Sequential mutation of a two-helix minibinder against a DUF1878 domain-containing protein

The target is a DUF1878 domain-containing protein from Priestia, and the chain used here may be only one domain of it. The binder is a minibinder of 66 residues, two helices joined by a short loop.

Target sequence: MDEQLLKRLDLIEYRQELLFRNDNFSRFIFQNNITRQQEEEIKELLESLAERLENNVLISKNSYETKFYEICPQSKYLYHDAENIIKSLCEDGQYIEVFIALYGGDSLKHKDYIDKLIKNNAVI

Starting design: SRILRRVRRARRDALQAYENWKRAKDNLGRATTPEELEEANQELVQEEIKFFRAKSRYKAWKEAAQ

Here is the predicted structure of the unmutated complex.
Amino acid sequence: MDEQLLKRLDLIEYRQELLFRNDNFSRFIFQNNITRQQEEEIKELLESLAERLENNVLISKNSYETKFYEICPQSKYLYHDAENIIKSLCEDGQYIEVFIALYGGDSLKHKDYIDKLIKNNAVI
Amino acid sequence: SRILRRVRRARRDALQAYENWKRAKDNLGRATTPEELEEANQELVQEEIKFFRAKSRYKAWKEAAQ
Repeated sequence: MDEQLLKRLDLIEYRQELLFRNDNFSRFIFQNNITRQQEEEIKELLESLAERLENNVLISKNSYETKFYEICPQSKYLYHDAENIIKSLCEDGQYIEVFIALYGGDSLKHKDYIDKLIKNNAVI
Repeated sequence: SRILRRVRRARRDALQAYENWKRAKDNLGRATTPEELEEANQELVQEEIKFFRAKSRYKAWKEAAQ
């Protein structure tokens, strides 16, 4: 079987899986033509940042964005893609503390959004 | 039980973190100089992170108790 045909079929199947999942993160992946391998690498990057934050090791926006655009070079001309992919996960309740640690210092830009996240999570 | 005590402690910690966040928000609203604004904003970011860490620990202990 032609290897290019198999790669094409895997991509089509992956994009169908994304449409079926239909969460905010999957829609972002689909809309930005992010591959299965790139999704895996992005998830590993975010998980490593969450682990560093849990261990009180500093994480930086510039370091994160550099690594993100190494994974997803197609996103280089859209400076907000690194930020927006985390926000798509935050909408599903994931990696919120990572987002705040990386982007919360720009308080005026994200203040209303972070306030909403906290208030929506205040029920205990 | 030991697990139930941890659930209760984690819940208390999350409630305290929410109150601390409210205090940090109030402090930011009272800031009048650039120095006060920067200090209050840095404190607010730390309290936001602490809240989600506390909430995550509470959720984890609740699930463990089921």

The structures and the binding effects described here all come from computation; none has been measured. In the modelled complex, helix 1 of the binder lies along the end of the target chain. Its Arg11 and Leu15 pack on target Ile124, the last residue shown, and Tyr18 packs on target Ile118 and Ala122. Further along, Trp21 covers target Asp115, Ile118 and Lys119, while Lys25 forms a salt bridge with target Asp115 but sits close to the like charge of target Lys111. On helix 2, Ile49, Phe51 and Phe52 pack against a largely hydrophobic surface that includes target Ile96, Ile100, Ala101, Leu117 and Ile118. Beside them, the side chain of Arg53 hydrogen-bonds to target Asn56 and to the backbone of target Leu53 and Glu54. Each trial below changes the current lead, which at the outset is this design.

The first trial makes the mutation L15R on helix 1, where the leucine packs on target Ile124. Predicted affinity increases, and L15R is carried forward. The arginine still packs on Ile124 and adds a side-chain hydrogen bond to that residue's backbone. A likely reason is that a long, polar-ended chain can do both, where leucine can only pack.

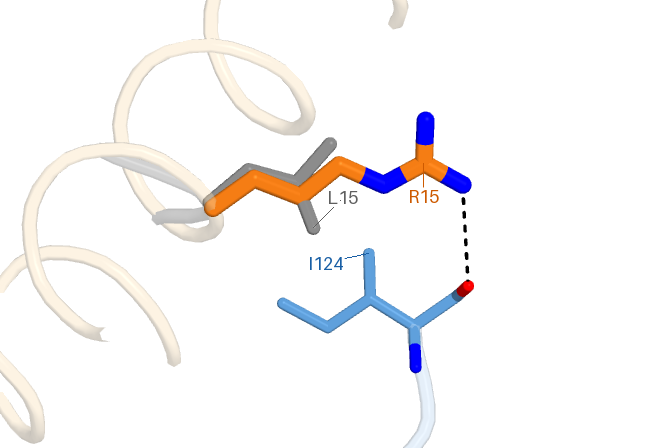
Close-up of L15R with target Ile124; the old side chain is gray, the new one orange and the target blue. Throughout, dashed lines are the polar contacts of just the one model drawn; some don't hold up in repeat predictions, and the text doesn't count them.

The next trial joins two mutations, R11D/I49T. Arg11 packs on target Ile124 from helix 1, and Ile49 packs on target Ile100 and Ala101 from helix 2. The double mutant is far less likely to bind, by the model, and the current lead stays. No trustworthy placement is predicted, so there are no new contacts to read. Aspartate reverses a charge and threonine trims a hydrophobic side chain; this trial alone cannot say which matters.

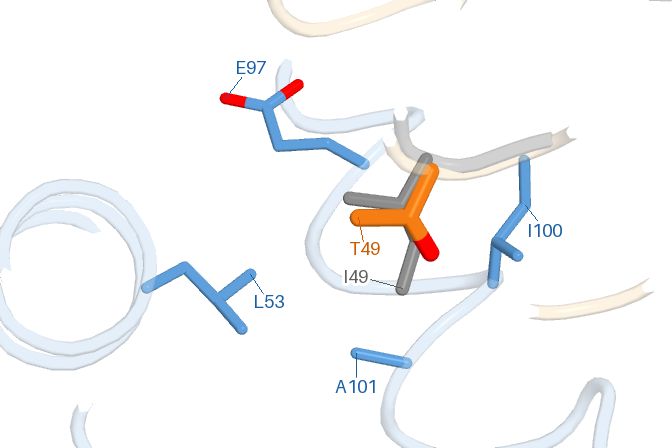
Close-up of I49T, from the double mutant R11D/I49T, with target Leu53, Glu97, Ile100 and Ala101.

W21Y replaces the tryptophan of helix 1 that packs on target Asp115, Ile118 and Lys119. Predicted affinity decreases, and the mutation is dropped. Tyr21 keeps only the contact with Ile118, and the binder's Lys25 no longer packs on Asp115. The smaller ring probably covers too little of this surface.

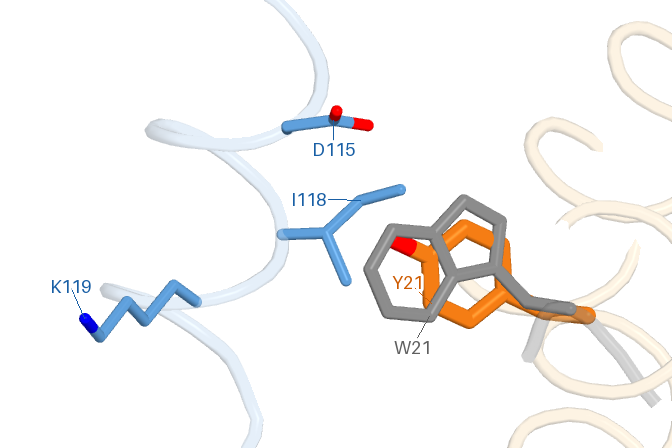
Close-up of W21Y with target Asp115, Ile118 and Lys119.

N41F acts near the start of helix 2, where Asn41 makes only slight contact with target Gly105. The model sees essentially no change, so the current lead is kept. Phe41 does pack on target Gly105, Ser107 and Leu108, but the binder's Val45 loses its contact with target Gly104. The new hydrophobic contact may simply be offset by such losses.

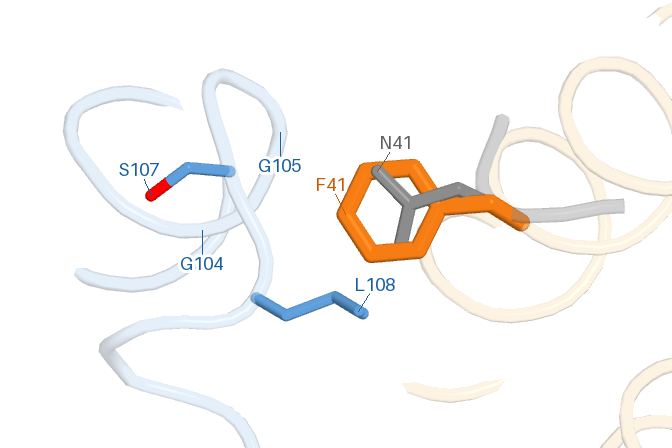
Close-up of N41F with target Gly104, Gly105, Ser107 and Leu108.

With F51L, the mutation falls on a helix 2 phenylalanine that packs on target Ile118 and Asn121. The variant is far less likely to bind, by the model, and is not kept. Leu51 still reaches Ile118 but not Asn121, and the binder's Tyr18 loses both its contacts, with Ile118 and Ala122. Leucine is smaller and lacks an aromatic ring, so it probably fills this part of the interface poorly.

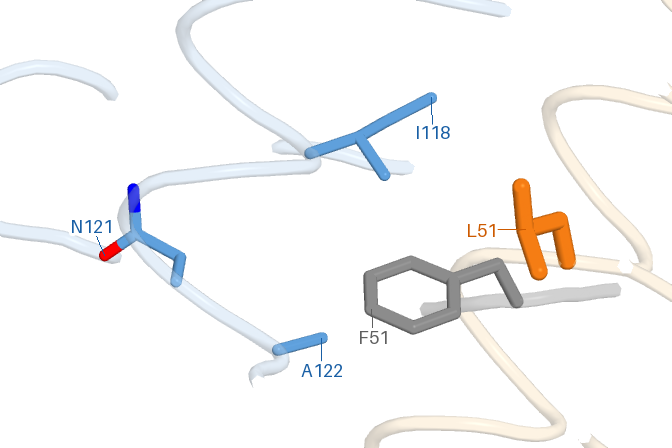
Close-up of F51L with target Ile118, Asn121 and Ala122.

Y18P changes that same Tyr18, which in the current lead packs on target Ile118 and Ala122. Predicted affinity decreases, and the tyrosine stays. Pro18 has no lasting contact with the target, though Phe51 now packs on Ala122. Proline removes the aromatic ring and also disfavors a helix, and either could account for the loss.

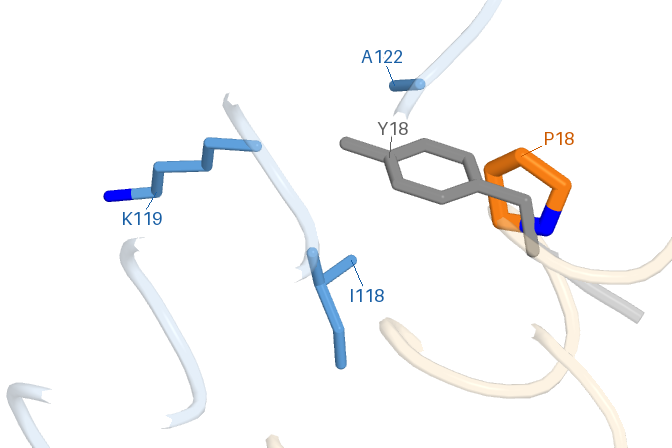
Close-up of Y18P with target Ile118, Lys119 and Ala122.

R11D returns to the start of helix 1, this time alone; Arg11 packs on target Ile124. Predicted affinity is about level with that of the current lead, which is retained. Asp11 has no lasting contact with the target, and the binder's Lys55 and Tyr58 also lose Ile124, while Arg53 gains packing on target Glu54 and Glu97. Since R11D alone costs little, the large drop of R11D/I49T probably stems from I49T, alone or in combination.

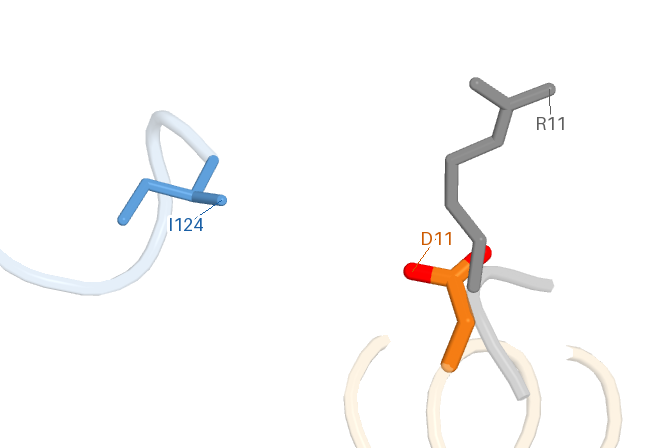
Close-up of R11D with target Ile124.

R11Y puts an aromatic residue at the same position, in place of the arginine on target Ile124. The variant is less likely to bind, by the model, and Arg11 remains. Tyr11 still packs on Ile124, and the one contact lost is that of the binder's Lys55 with the same residue. These contacts do not clearly explain the decrease.

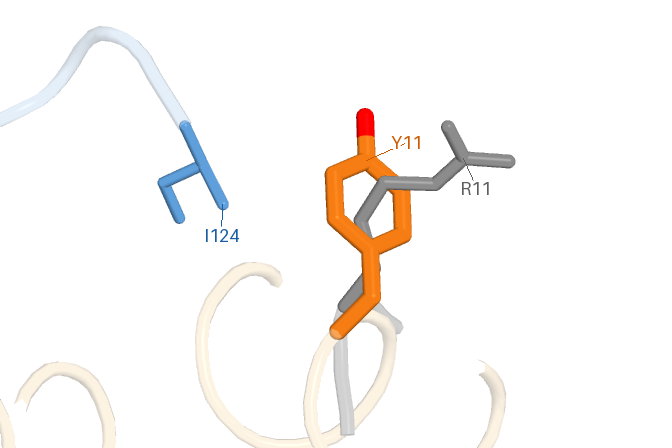
Close-up of R11Y with target Ile124.

S56N concerns a helix 2 serine with no lasting target contact. Predicted affinity increases, and S56N joins L15R in the current lead. Asn56 of the binder forms a hydrogen bond with target Glu97, and the neighboring Arg53 now packs on target Glu54. The longer, polar asparagine side chain probably reaches an acidic partner that serine does not.

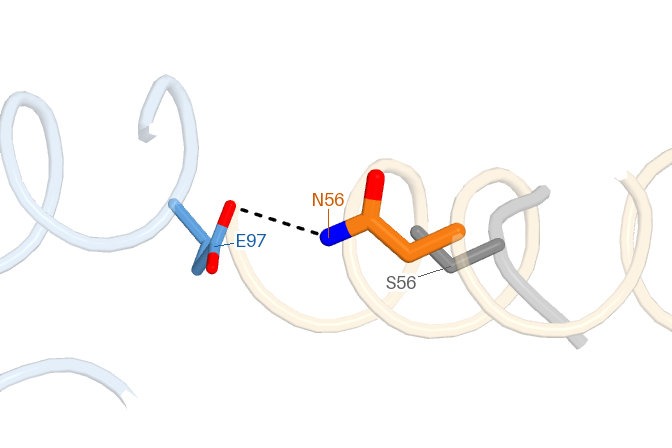
Close-up of S56N with target Glu97.

R53K exchanges one positive side chain for another. In the current lead, Arg53 packs on target Glu54 and Glu97 and forms a salt bridge with Glu54. The model rates the two designs about equally, and the arginine is kept. Lys53 hydrogen-bonds to target Asn56 and to the backbone of target Leu53, and still packs on Glu54, but the salt bridge is gone. Retained charge and length may explain why the change is tolerated here.

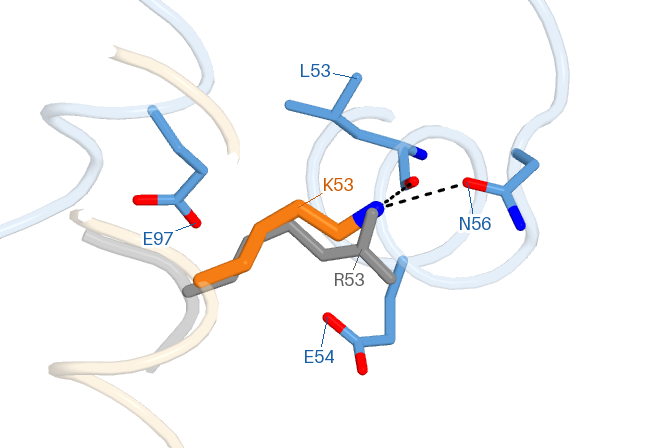
Close-up of R53K, made in the lead carrying L15R/S56N, with target Leu53, Glu54, Asn56 and Glu97.

T33G lies in the loop between the helices, where Thr33 has no lasting contact with the target. Predicted affinity barely moves, and the current lead stands. Gly33 makes no lasting contact either, although the distant Lys55 loses a hydrogen bond to target Asn121. A position facing away from the target would be expected to have little direct effect.

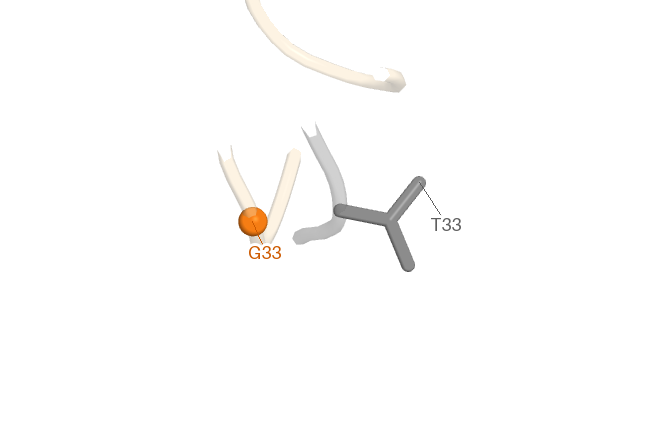
Close-up of T33G in the binder's loop, with no target residue close enough to be drawn.

W21R/K25H changes two helix 1 residues together. Trp21 packs on target Asp115, Ile118 and Lys119, and Lys25 forms a salt bridge with Asp115. The pair is more likely to bind, by the model, and both mutations are carried forward. Arg21 now forms a salt bridge with Asp115 while packing on Ile118, and His25 hydrogen-bonds to target Lys111 and Asp115. Arg15 loses its hydrogen bond to the backbone of Ile124 but still packs there. Arginine's positive charge plausibly suits Asp115, though the gain cannot be divided between the two mutations.

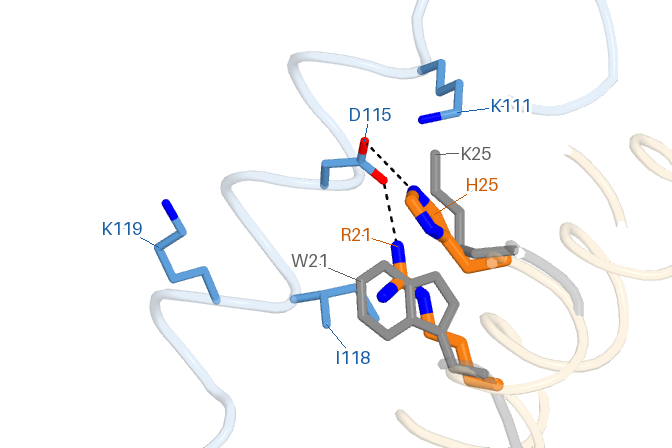
Close-up of W21R/K25H with target Lys111, Asp115, Ile118 and Lys119.

R15H/Y58I alters two residues, one on each helix, that both pack on target Ile124. Predicted affinity decreases, and neither mutation is kept. His15 still packs on Ile124, whereas Ile58 hardly meets it, and His25 loses its hydrogen bond to target Asp115. Loss of the tyrosine ring may contribute, but the two mutations were not separated.

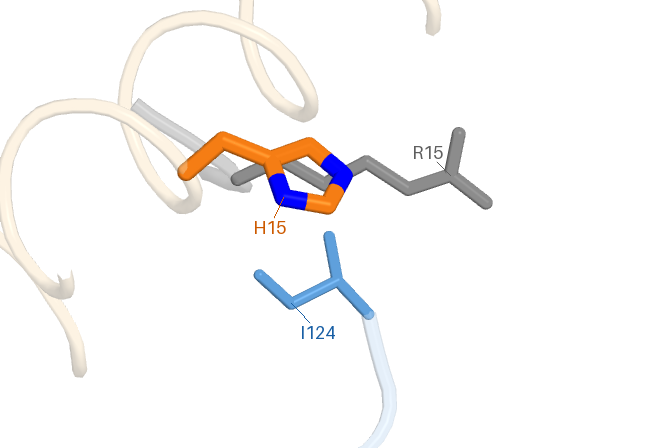
Close-up of R15H, from the double mutant R15H/Y58I, with target Ile124.

R53K is tried again, now in the newer lead. Here Arg53 forms a salt bridge with target Glu54, packs on Glu54 and Glu97, and hydrogen-bonds to target Asn56 and to the backbone of Leu53 and Glu54. This time the mutant is far less likely to bind, by the model, and is rejected. Lys53 keeps only a marginal contact with Glu54, and the binder's Glu48 and Phe52 also lose packing. Lysine has fewer polar groups than arginine to satisfy so many partners, but why it was tolerated earlier is not clear from the contacts.

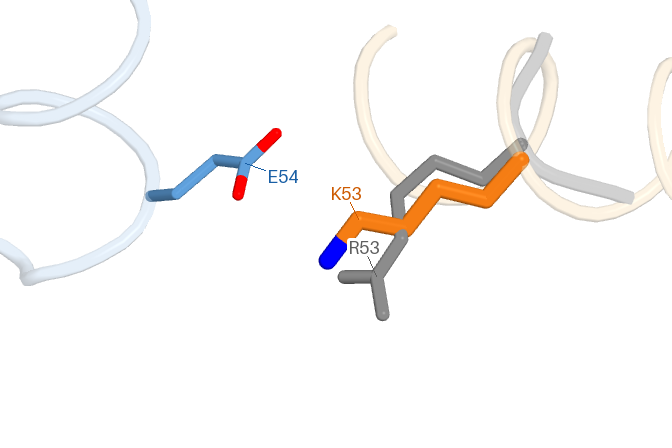
Close-up of R53K in the lead carrying W21R/K25H, with the old binder laid onto the new pose and target Glu54 drawn.

R57H changes a helix 2 arginine that forms a salt bridge with target Glu54. Predicted affinity decreases sharply, and Arg57 stays. The model offers no dependable placement, so His57 cannot be assigned contacts. Histidine is shorter and often uncharged, which probably makes it a weak substitute opposite a glutamate.

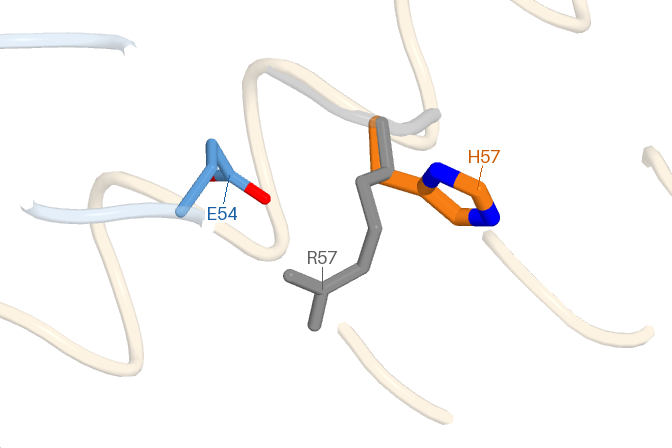
Close-up of R57H, with the variant laid onto the earlier design's pose and target Glu54 drawn.

Y18F removes only the hydroxyl group from Tyr18, which packs on target Ile118 and Ala122. The prediction is nearly unchanged, and the current lead is retained. Phe18 packs on the same two residues, which suggests that the ring matters here more than the hydroxyl.

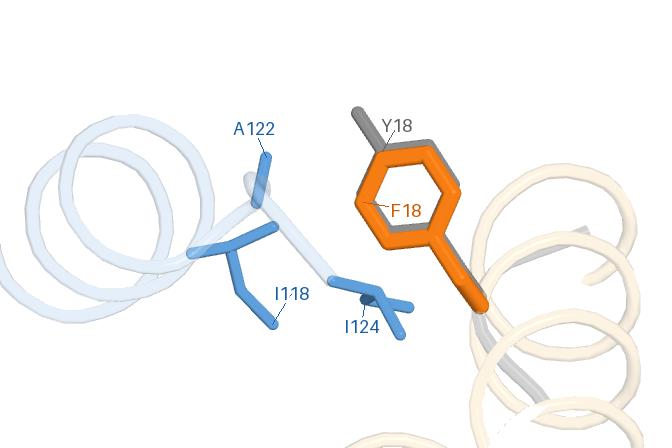
Close-up of Y18F with target Ile118, Ala122 and Ile124.

I49A/R53P changes two helix 2 residues: Ile49, which packs on target Ile100 and Ala101, and Arg53, with its salt bridge to Glu54 and its hydrogen bonds to the target. The double mutant is far less likely to bind, by the model, and the current lead stays. Once more no reliable placement emerges. Alanine removes hydrophobic bulk, while proline removes a positive charge and disfavors a helix; their shares cannot be separated.

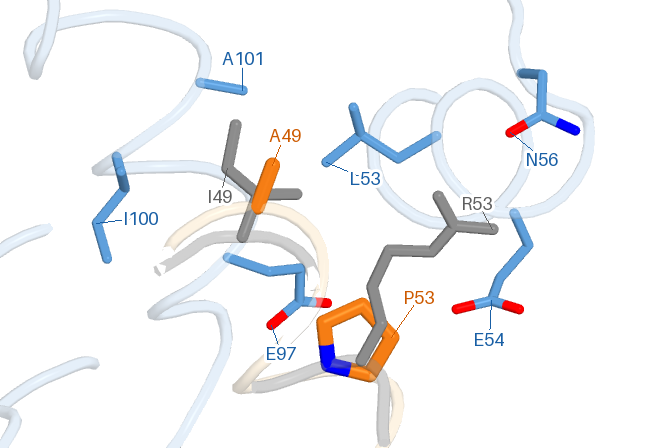
Close-up of I49A/R53P, with the variant laid onto the earlier design's pose and target Leu53, Glu54, Asn56, Glu97, Ile100 and Ala101 drawn.

The best design overall is therefore the starting sequence with L15R, S56N, W21R and K25H. Its predicted affinity is far higher than that of the starting design, and its modelled interface is confident.

Best design: SRILRRVRRARRDARQAYENRKRAHDNLGRATTPEELEEANQELVQEEIKFFRAKNRYKAWKEAAQ

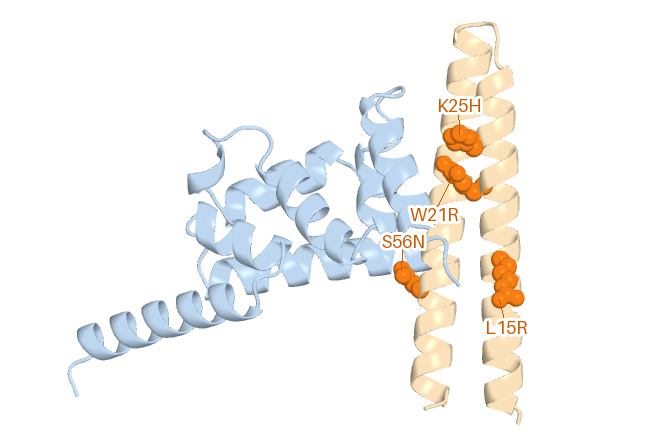
The whole final complex, with the target in pale blue, the binder in pale orange and the side chains that differ from the start as orange spheres.

Taken together, the predictions favor a binder that combines a hydrophobic center with charged and polar contacts around it. Position 51 wants phenylalanine, since leucine costs a great deal, and position 18 wants an aromatic ring, with tyrosine and phenylalanine about equal and proline worse. Isoleucine at 49 appears important against target Ile100 and Ala101, though both trials there also changed another residue. Phe52 has many contacts in the model but is never tested.

Around target Glu54 and Glu97, the predictions favor arginine at 57, asparagine at 56 and arginine at 53, where lysine is tolerated in one lead but not in a later one. Near target Asp115, arginine at 21 with histidine at 25 is favored as a pair, while tyrosine at 21 is worse than tryptophan. At target Ile124, arginine at 15 improves on leucine; Tyr58 also packs there, but its value is not isolated. Position 11 accepts aspartate but not tyrosine, and positions 33 and 41 tolerate the single changes tried. What the predictions advise against is shrinking the hydrophobic side chains of helix 2, giving up the positive charge that faces Glu54, and placing proline within either helix, with the caution that proline at 53 was tried only alongside I49A.